Substitutions in an antibody Fv against a RelE/StbE family toxin

The target is an mRNA interferase toxin of the RelE/StbE family, from a type II toxin-antitoxin system of Verrucomicrobiota.

Target sequence: MLIDLSKRFRTRIRAFPKSRRREIARVIDAVRDGFGAPHLHSGLGIRRLQGNYFACRAGLKLRLVFRARAGVLYFITAGNHDEVEAFMKSL

The site takes in the target's N-terminus (M1 to D4), the stretch from F35 to H41, and the strand and loop segments R48 to F54 and A68 to V72. The binder is an antibody Fv, numbered sequentially along each chain. Its residues are marked heavy-chain or light-chain, and the residues they touch belong to the target.

Starting design: VH: DVQLKQSGPGLVQPSQSLSITCTVSGFSLSDYVVHWVRQSPGKGLEWLGVIMPEGRKAYNAAFISRLTISKDNSKSQVFFKMNSLQANDTGIYYCGRVNPEEVIAYWGQGTSVTVSS VL: DIQMTQTTSSLSASLGDRVTISCRASQDIYGELNWYQQKPDGTVKLLIYYTNKLQSGVPSRFSGSGSGTDYSLTISNLEQEDIATYFCQQFLVFPATFGGGTKLEIK

Folding the sequences together gives this model.
Amino acid sequence: MLIDLSKRFRTRIRAFPKSRRREIARVIDAVRDGFGAPHLHSGLGIRRLQGNYFACRAGLKLRLVFRARAGVLYFITAGNHDEVEAFMKSL
Amino acid sequence: DVQLKQSGPGLVQPSQSLSITCTVSGFSLSDYVVHWVRQSPGKGLEWLGVIMPEGRKAYNAAFISRLTISKDNSKSQVFFKMNSLQANDTGIYYCGRVNPEEVIAYWGQGTSVTVSS
Amino acid sequence: DIQMTQTTSSLSASLGDRVTISCRASQDIYGELNWYQQKPDGTVKLLIYYTNKLQSGVPSRFSGSGSGTDYSLTISNLEQEDIATYFCQQFLVFPATFGGGTKLEIK
């Protein structure tokens, strides 16, 4: 899988401390390596939201939203439960 | 109009290399993904690899040891090179450009390749 | 790798018929399923992407459906120009994989 980060995603994660950004990067790498193997999705915190949109957890309250298509994981935004829900409704 | 025109040899000796040039028009290679797909009697349609607008590449694991995809944006050319061809590499090789939804939509005319046994 | 199966390798039908071509994935592909038409001369054309979205310039008599592992292409009001081989393709993950094809012939 290849990883792409949207401008919105880059903007959202830039507001986090450096240590938190490193944790997010580790989560992204783990999702890259395990996505597409359904038996690994629950262990990685991967959940389908709708269509080809997914979320994974990056800590207790933070979720990363990505789209999966054509071998590419496109990370679109990051937020808490309510922010993710609002983003999905805006689609 | 979007066009992908393919060149390259039709007959290849065993263990030789295959080189195909996909020359594009109607779009910029700096904006669009290009894929390579082949069709063979033994395995049907197979995805071989991809080159991204910015130059990142991905290959089918079955071909990664002998396949190189590259491009020259200024010449509007994508290059496909595969080494160590064998008889089961006989088939039709295609380049293809994606639509806005990242799905292969515009196909080259195909390059028929025969590896003599 | 995700395996794609088209159990019907060939079909014969009459002009004006409604034809359905089936495709099954070895695992859930979350709707990342495309349909291609290959004419006898080798020309390949995208018909349907993301299960049911019609590619620009494709006649509306083509439609797609399905979810999970089971997908289908329907051709209503079959026309002479529809003589071709039809391939499904998943492209959720690398490598993209194709079904074996269904050759459509007109009686």

Every structure and effect on binding here is a computer prediction, with nothing measured. Each step starts from the running best, and its substitutions are kept only if they improve on it.

Step 1 combines light-chain Y30F, E32D, F91L and V93I. The original tyrosine lies against R48 and F54, and the glutamate hydrogen-bonds to N52 and pairs with R69. The phenylalanine meets A70 through packing and a backbone hydrogen bond, while the valine touches M1 and F35. The variant scores far below the start. It has no reliable pose, and no single substitution can be blamed.

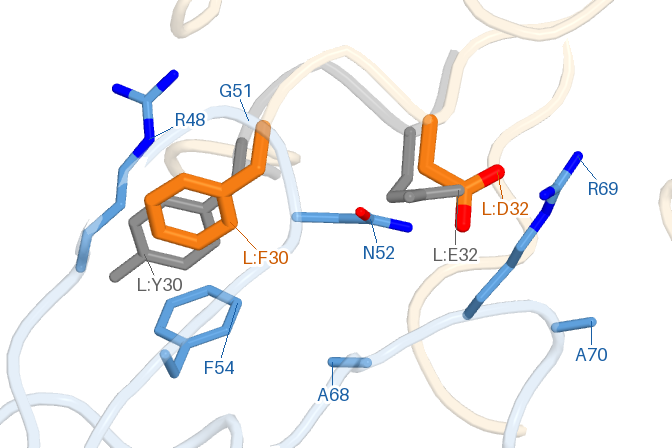
Light-chain Y30F and E32D near target R48, N52, F54 and R69, with old side chains gray, new ones orange and target residues blue. Throughout, dashed lines are the polar contacts of just the one model drawn; a bond that most other predictions lack is treated as absent in the text.

Step 2 makes light-chain Y30F, Y50D, F91Y and L92V. Besides the two aromatics just described, this alters light-chain Y50, which rests on G51 and N52, and light-chain L92, which touches F35 and A68 and shares a backbone hydrogen bond with G71. Predicted binding is much weaker. The Fv cannot be placed with confidence, so the cause is unresolved.

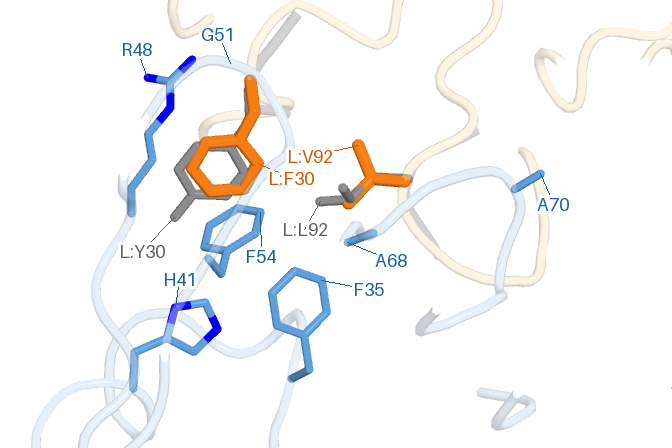
Light-chain L92V and Y30F, laid onto the earlier pose, near target F35, R48, F54 and A68.

Step 3 joins heavy-chain E101D to light-chain Y30F, E32D and F91L. Both glutamates form salt bridges with R69, and the aromatics cover R48, F54 and A70. This design underperforms badly in silico, with no settled pose. The shorter acids might not reach R69, but their effect cannot be separated from the rest.

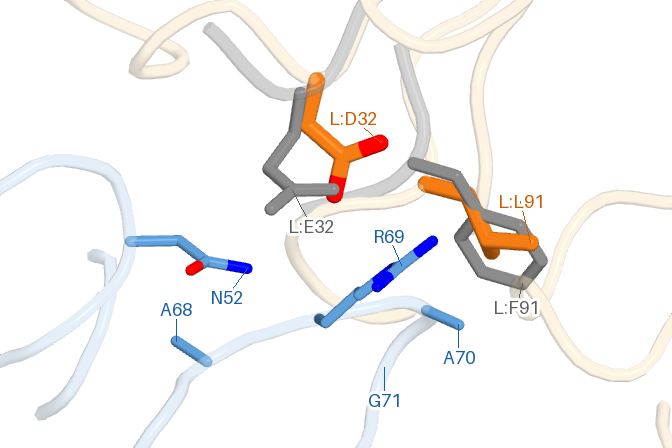
Light-chain F91L and E32D near target N52, R69 and A70.

Step 4 is light-chain E32L alone, replacing the partner of N52 and R69. It scores far below the start and yields no dependable pose. Leucine can make neither the hydrogen bond nor the salt bridge, which probably matters here.

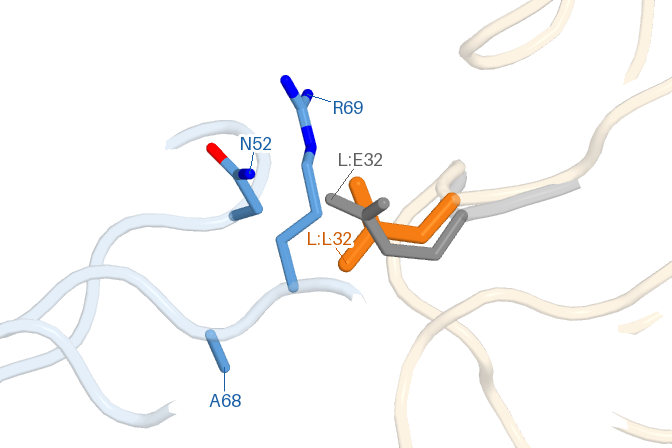
Light-chain E32L, laid onto the earlier pose, near target N52 and R69.

Step 5, light-chain F94Y, adds a hydroxyl to the ring that sits against L2 and G71. The variant is predicted to bind far more weakly, and its placement becomes uncertain. This spot may have no room for an extra polar group.

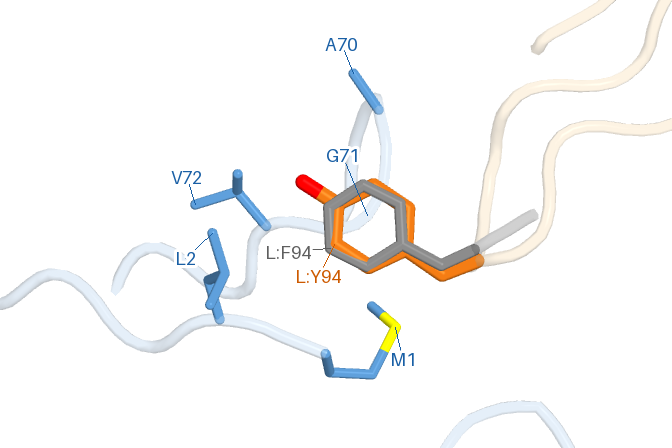
Light-chain F94Y near target L2 and G71.

Step 6, light-chain E32Y, puts an aromatic in place of the glutamate facing N52 and R69. It falls far below the start, without a trustworthy pose. Taken with the leucine result, this suggests that the starting interface depends on the acid.

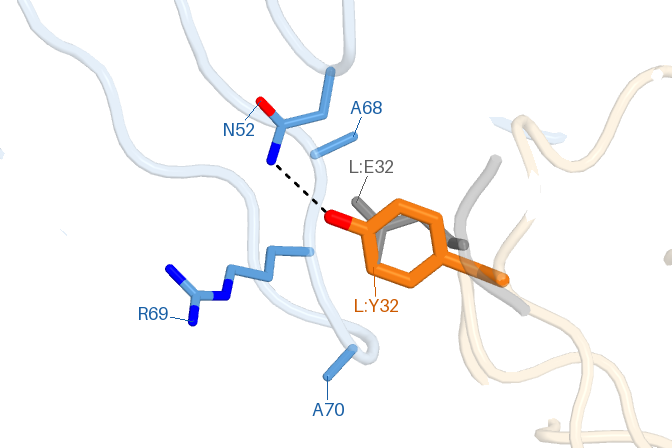
Light-chain E32Y near target N52 and R69.

Step 7 is light-chain Y50R. The tyrosine lies over G51 and N52 and hydrogen-bonds to the N52 backbone. The variant outperforms the start in silico and becomes the running best. The arginine gives up those contacts and lies against R69, bringing two positive charges together. Arginines can stack, but the contacts do not clearly explain the gain.

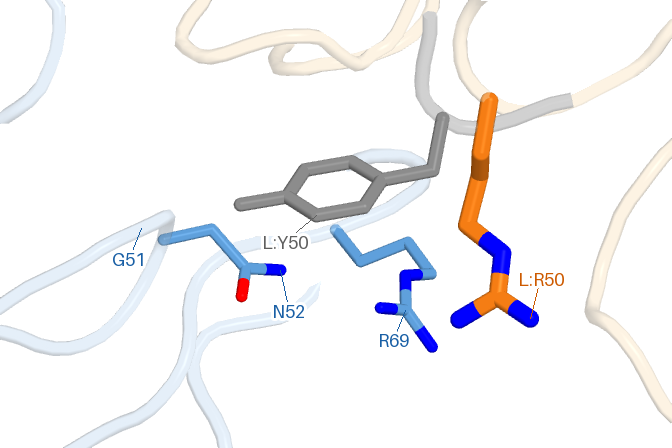
Light-chain Y50R near target G51, N52 and R69.

Step 8, light-chain Y30R, replaces the ring on R48 and F54. It scores far below the running best, and no convincing pose emerges. Lost aromatic packing and a positive charge beside R48 are both plausible costs.

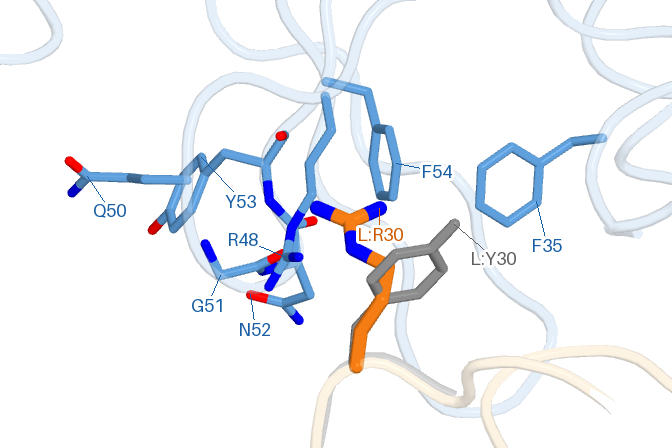
Light-chain Y30R, laid onto the earlier pose, near target R48 and F54.

Step 9 is heavy-chain R56G. The arginine hydrogen-bonds to the I3 backbone and forms a salt bridge with D4. Modelled binding weakens greatly. Glycine makes no lasting contact, so the heavy chain has probably lost an anchor on the N-terminal strand.

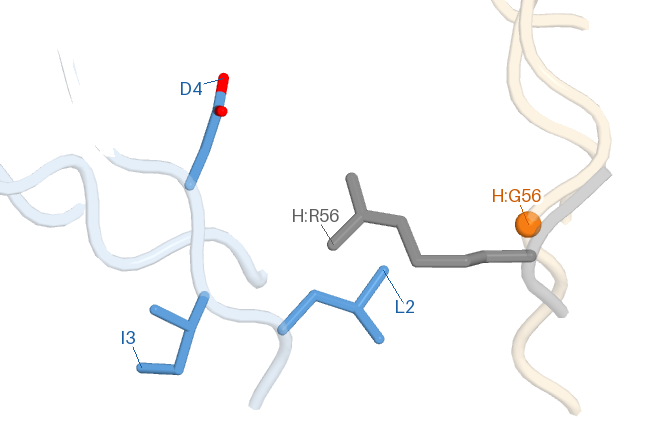
Heavy-chain R56G near target L2, I3 and D4.

Step 10 combines heavy-chain M52I and R56Y with light-chain R50D and F94L. In that order, the old residues touch L2; I3 and D4; R69; and L2 and G71. The combination scores far below the running best. The isoleucine only grazes L2 and the tyrosine finds no stable partner, although the leucine keeps the phenylalanine's contacts, the aspartate pairs with R69 and heavy-chain A58 now meets L2. Losses along the N-terminal strand may outweigh the new salt bridge.

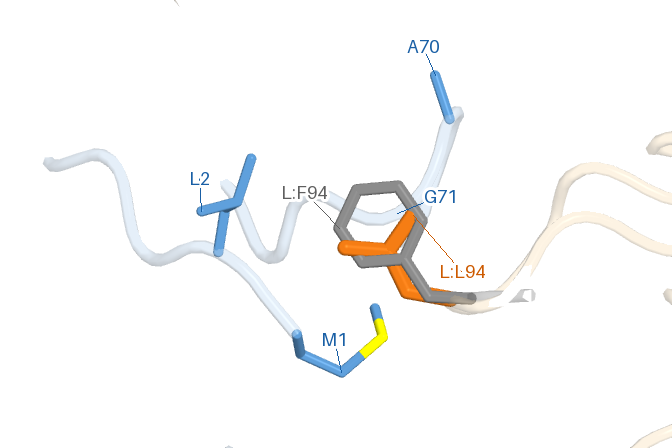
Light-chain F94L near target L2 and G71.

Step 11 makes heavy-chain E102Q with light-chain Y30L, V93W and F94H. The glutamate only brushes R67, R69 and A70, whereas the tyrosine covers R48 and F54, the valine M1 and F35, and the phenylalanine L2 and G71. The design is predicted to bind much more weakly. Several packing positions change at once, and without a reliable pose their effects remain unclear.

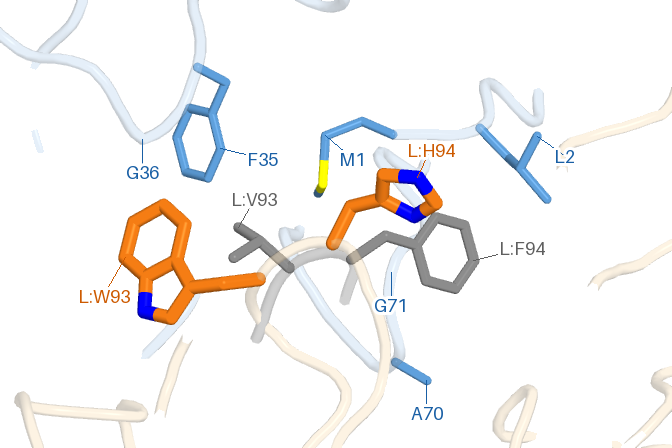
Light-chain V93W and F94H near target M1, L2, F35 and G71.

Step 12, light-chain F94D, exchanges the ring on L2 and G71 for a small acid. It underperforms heavily in silico and cannot be placed reliably. A charge is likely a poor match for this nonpolar patch.

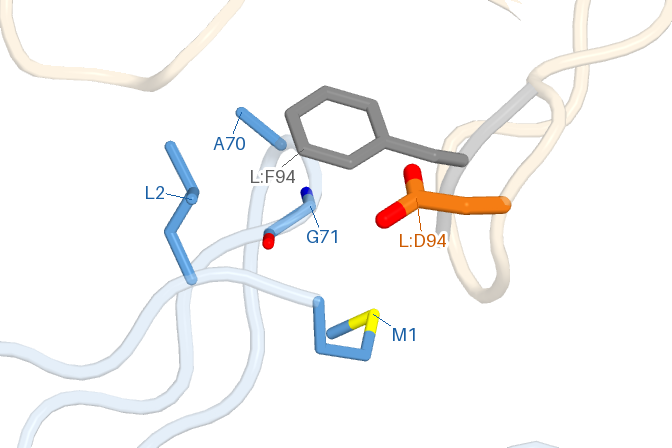
Light-chain F94D, laid onto the earlier pose, near target L2 and G71.

Step 13 brings together heavy-chain E54D, A58P and P100K and light-chain V93I. Of the old residues, only the valine consistently touches the target, at M1 and F35. The variant scores above the running best, and all four substitutions carry forward. The isoleucine also reaches G36, and heavy-chain P58 and R56 both press against L2. Heavy-chain D54 sits near the like-charged D4, while heavy-chain K100 makes no regular contact. Fuller packing around the N-terminus may explain the gain, though no substitution is isolated.

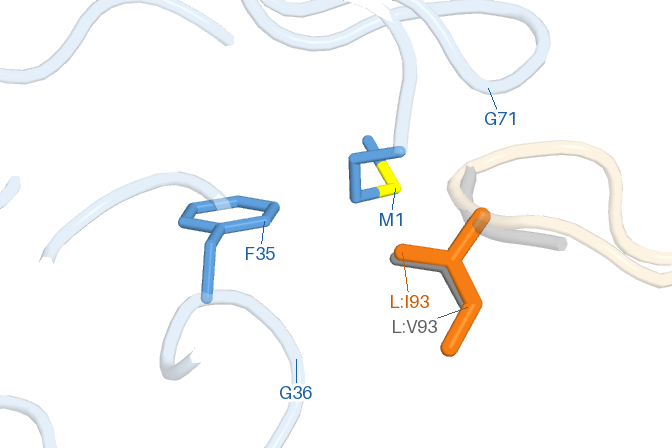
Light-chain V93I near target M1, F35 and G36.

Step 14, light-chain R50Y, restores tyrosine where arginine lies against R69. Predicted binding is weaker. The tyrosine only skims R69 and does not recover its original contacts. Arginine is thus preferred in both backgrounds, perhaps for its reach.

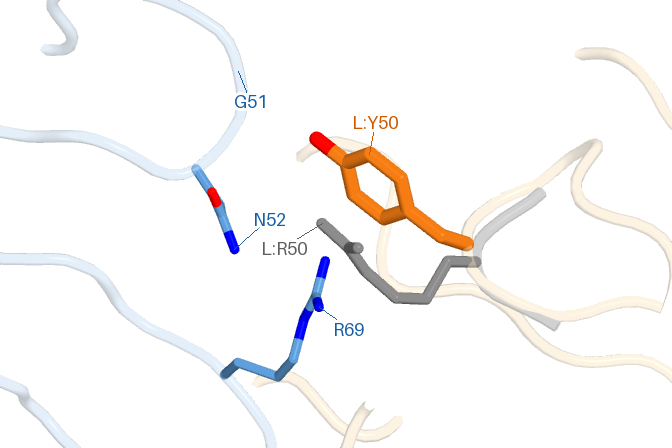
Light-chain R50Y near target G51, N52 and R69.

Step 15 is light-chain Q27W. The glutamine hydrogen-bonds to the G36 backbone and leans on P38. This design scores below the running best. Tryptophan keeps the P38 contact but loses the hydrogen bond, which is the likely cost.

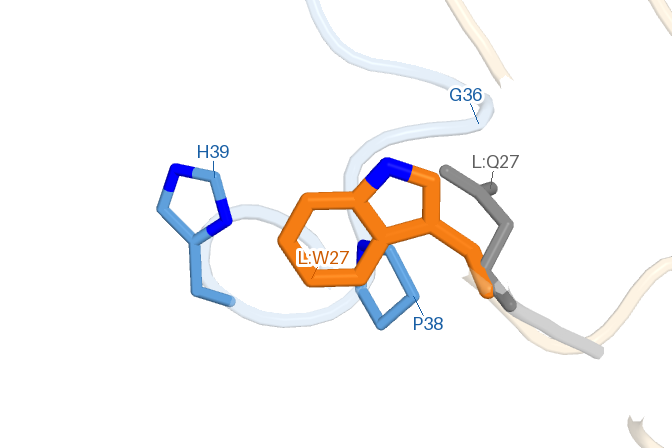
Light-chain Q27W near target G36 and P38.

Step 16, light-chain G31D, adds a side chain where glycine has no persistent contact. The variant is predicted to bind more tightly and becomes the running best. The aspartate forms a salt bridge with R48. Next to it, light-chain Y30 gains packing and a hydrogen bond with H41, plus a backbone hydrogen bond to R48. Meanwhile light-chain R50 leaves R69, and light-chain L92 loses A68. The improvement probably comes from the network around R48, perhaps helped by separating the two arginines.

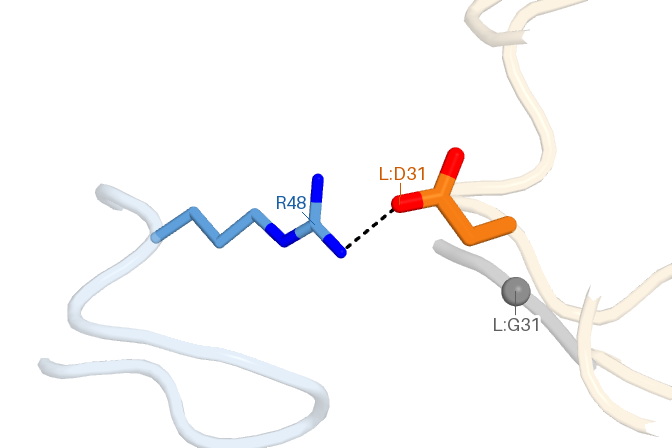
Light-chain G31D near target R48.

Step 17 combines heavy-chain P58E with light-chain Y30S, F91L and F94S. The proline touches L2, the tyrosine H41, R48 and F54, and the two phenylalanines between them A70, L2 and G71. The result scores far below the running best and lacks a credible pose. Removing three aromatics plausibly strips away too much packing, though the new charge by L2 could contribute.

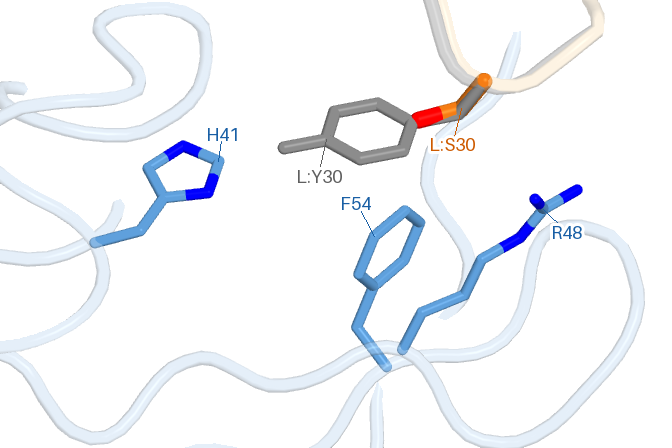
Light-chain Y30S, laid onto the earlier pose, near target H41, R48 and F54.

The best design overall comes from step 16. It carries heavy-chain E54D, A58P and P100K and light-chain G31D, Y50R and V93I, scores far above the start, and has a confidently predicted interface.

Final design: VH: DVQLKQSGPGLVQPSQSLSITCTVSGFSLSDYVVHWVRQSPGKGLEWLGVIMPDGRKPYNAAFISRLTISKDNSKSQVFFKMNSLQANDTGIYYCGRVNKEEVIAYWGQGTSVTVSS VL: DIQMTQTTSSLSASLGDRVTISCRASQDIYDELNWYQQKPDGTVKLLIYRTNKLQSGVPSRFSGSGSGTDYSLTISNLEQEDIATYFCQQFLIFPATFGGGTKLEIK

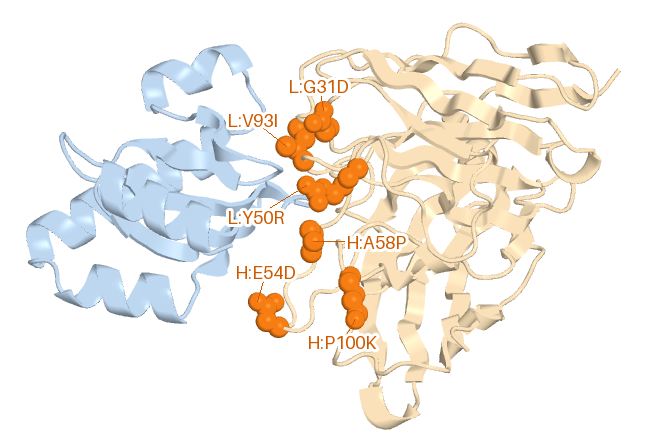
The whole final complex, with the target pale blue, the binder pale orange and side chains that differ from the start as orange spheres.

The predictions favor nonpolar cover for the target's N-terminus, with heavy-chain M52 and P58 and light-chain F94 on L2, and light-chain I93 on M1. They also favor opposite charges at the charged positions: heavy-chain R56 for D4, heavy-chain E101 for R69 and light-chain D31 for R48. Light-chain Y30 supplies a hydrogen-bonding aromatic against H41, R48 and F54, and light-chain Q27 an amide for the G36 backbone. Light-chain F91 and L92 add hydrophobic packing and backbone hydrogen bonds to A70 and G71. Arginine is preferred to tyrosine at light-chain position 50, although it ends with no steady contact.

The predictions disfavor polar or charged replacements for light-chain F94, arginine in place of light-chain Y30, tryptophan in place of light-chain Q27, and loss of the heavy-chain R56 side chain. They also favor keeping light-chain E32, which makes no steady contact in the final complex but tolerates neither leucine nor tyrosine in the starting one.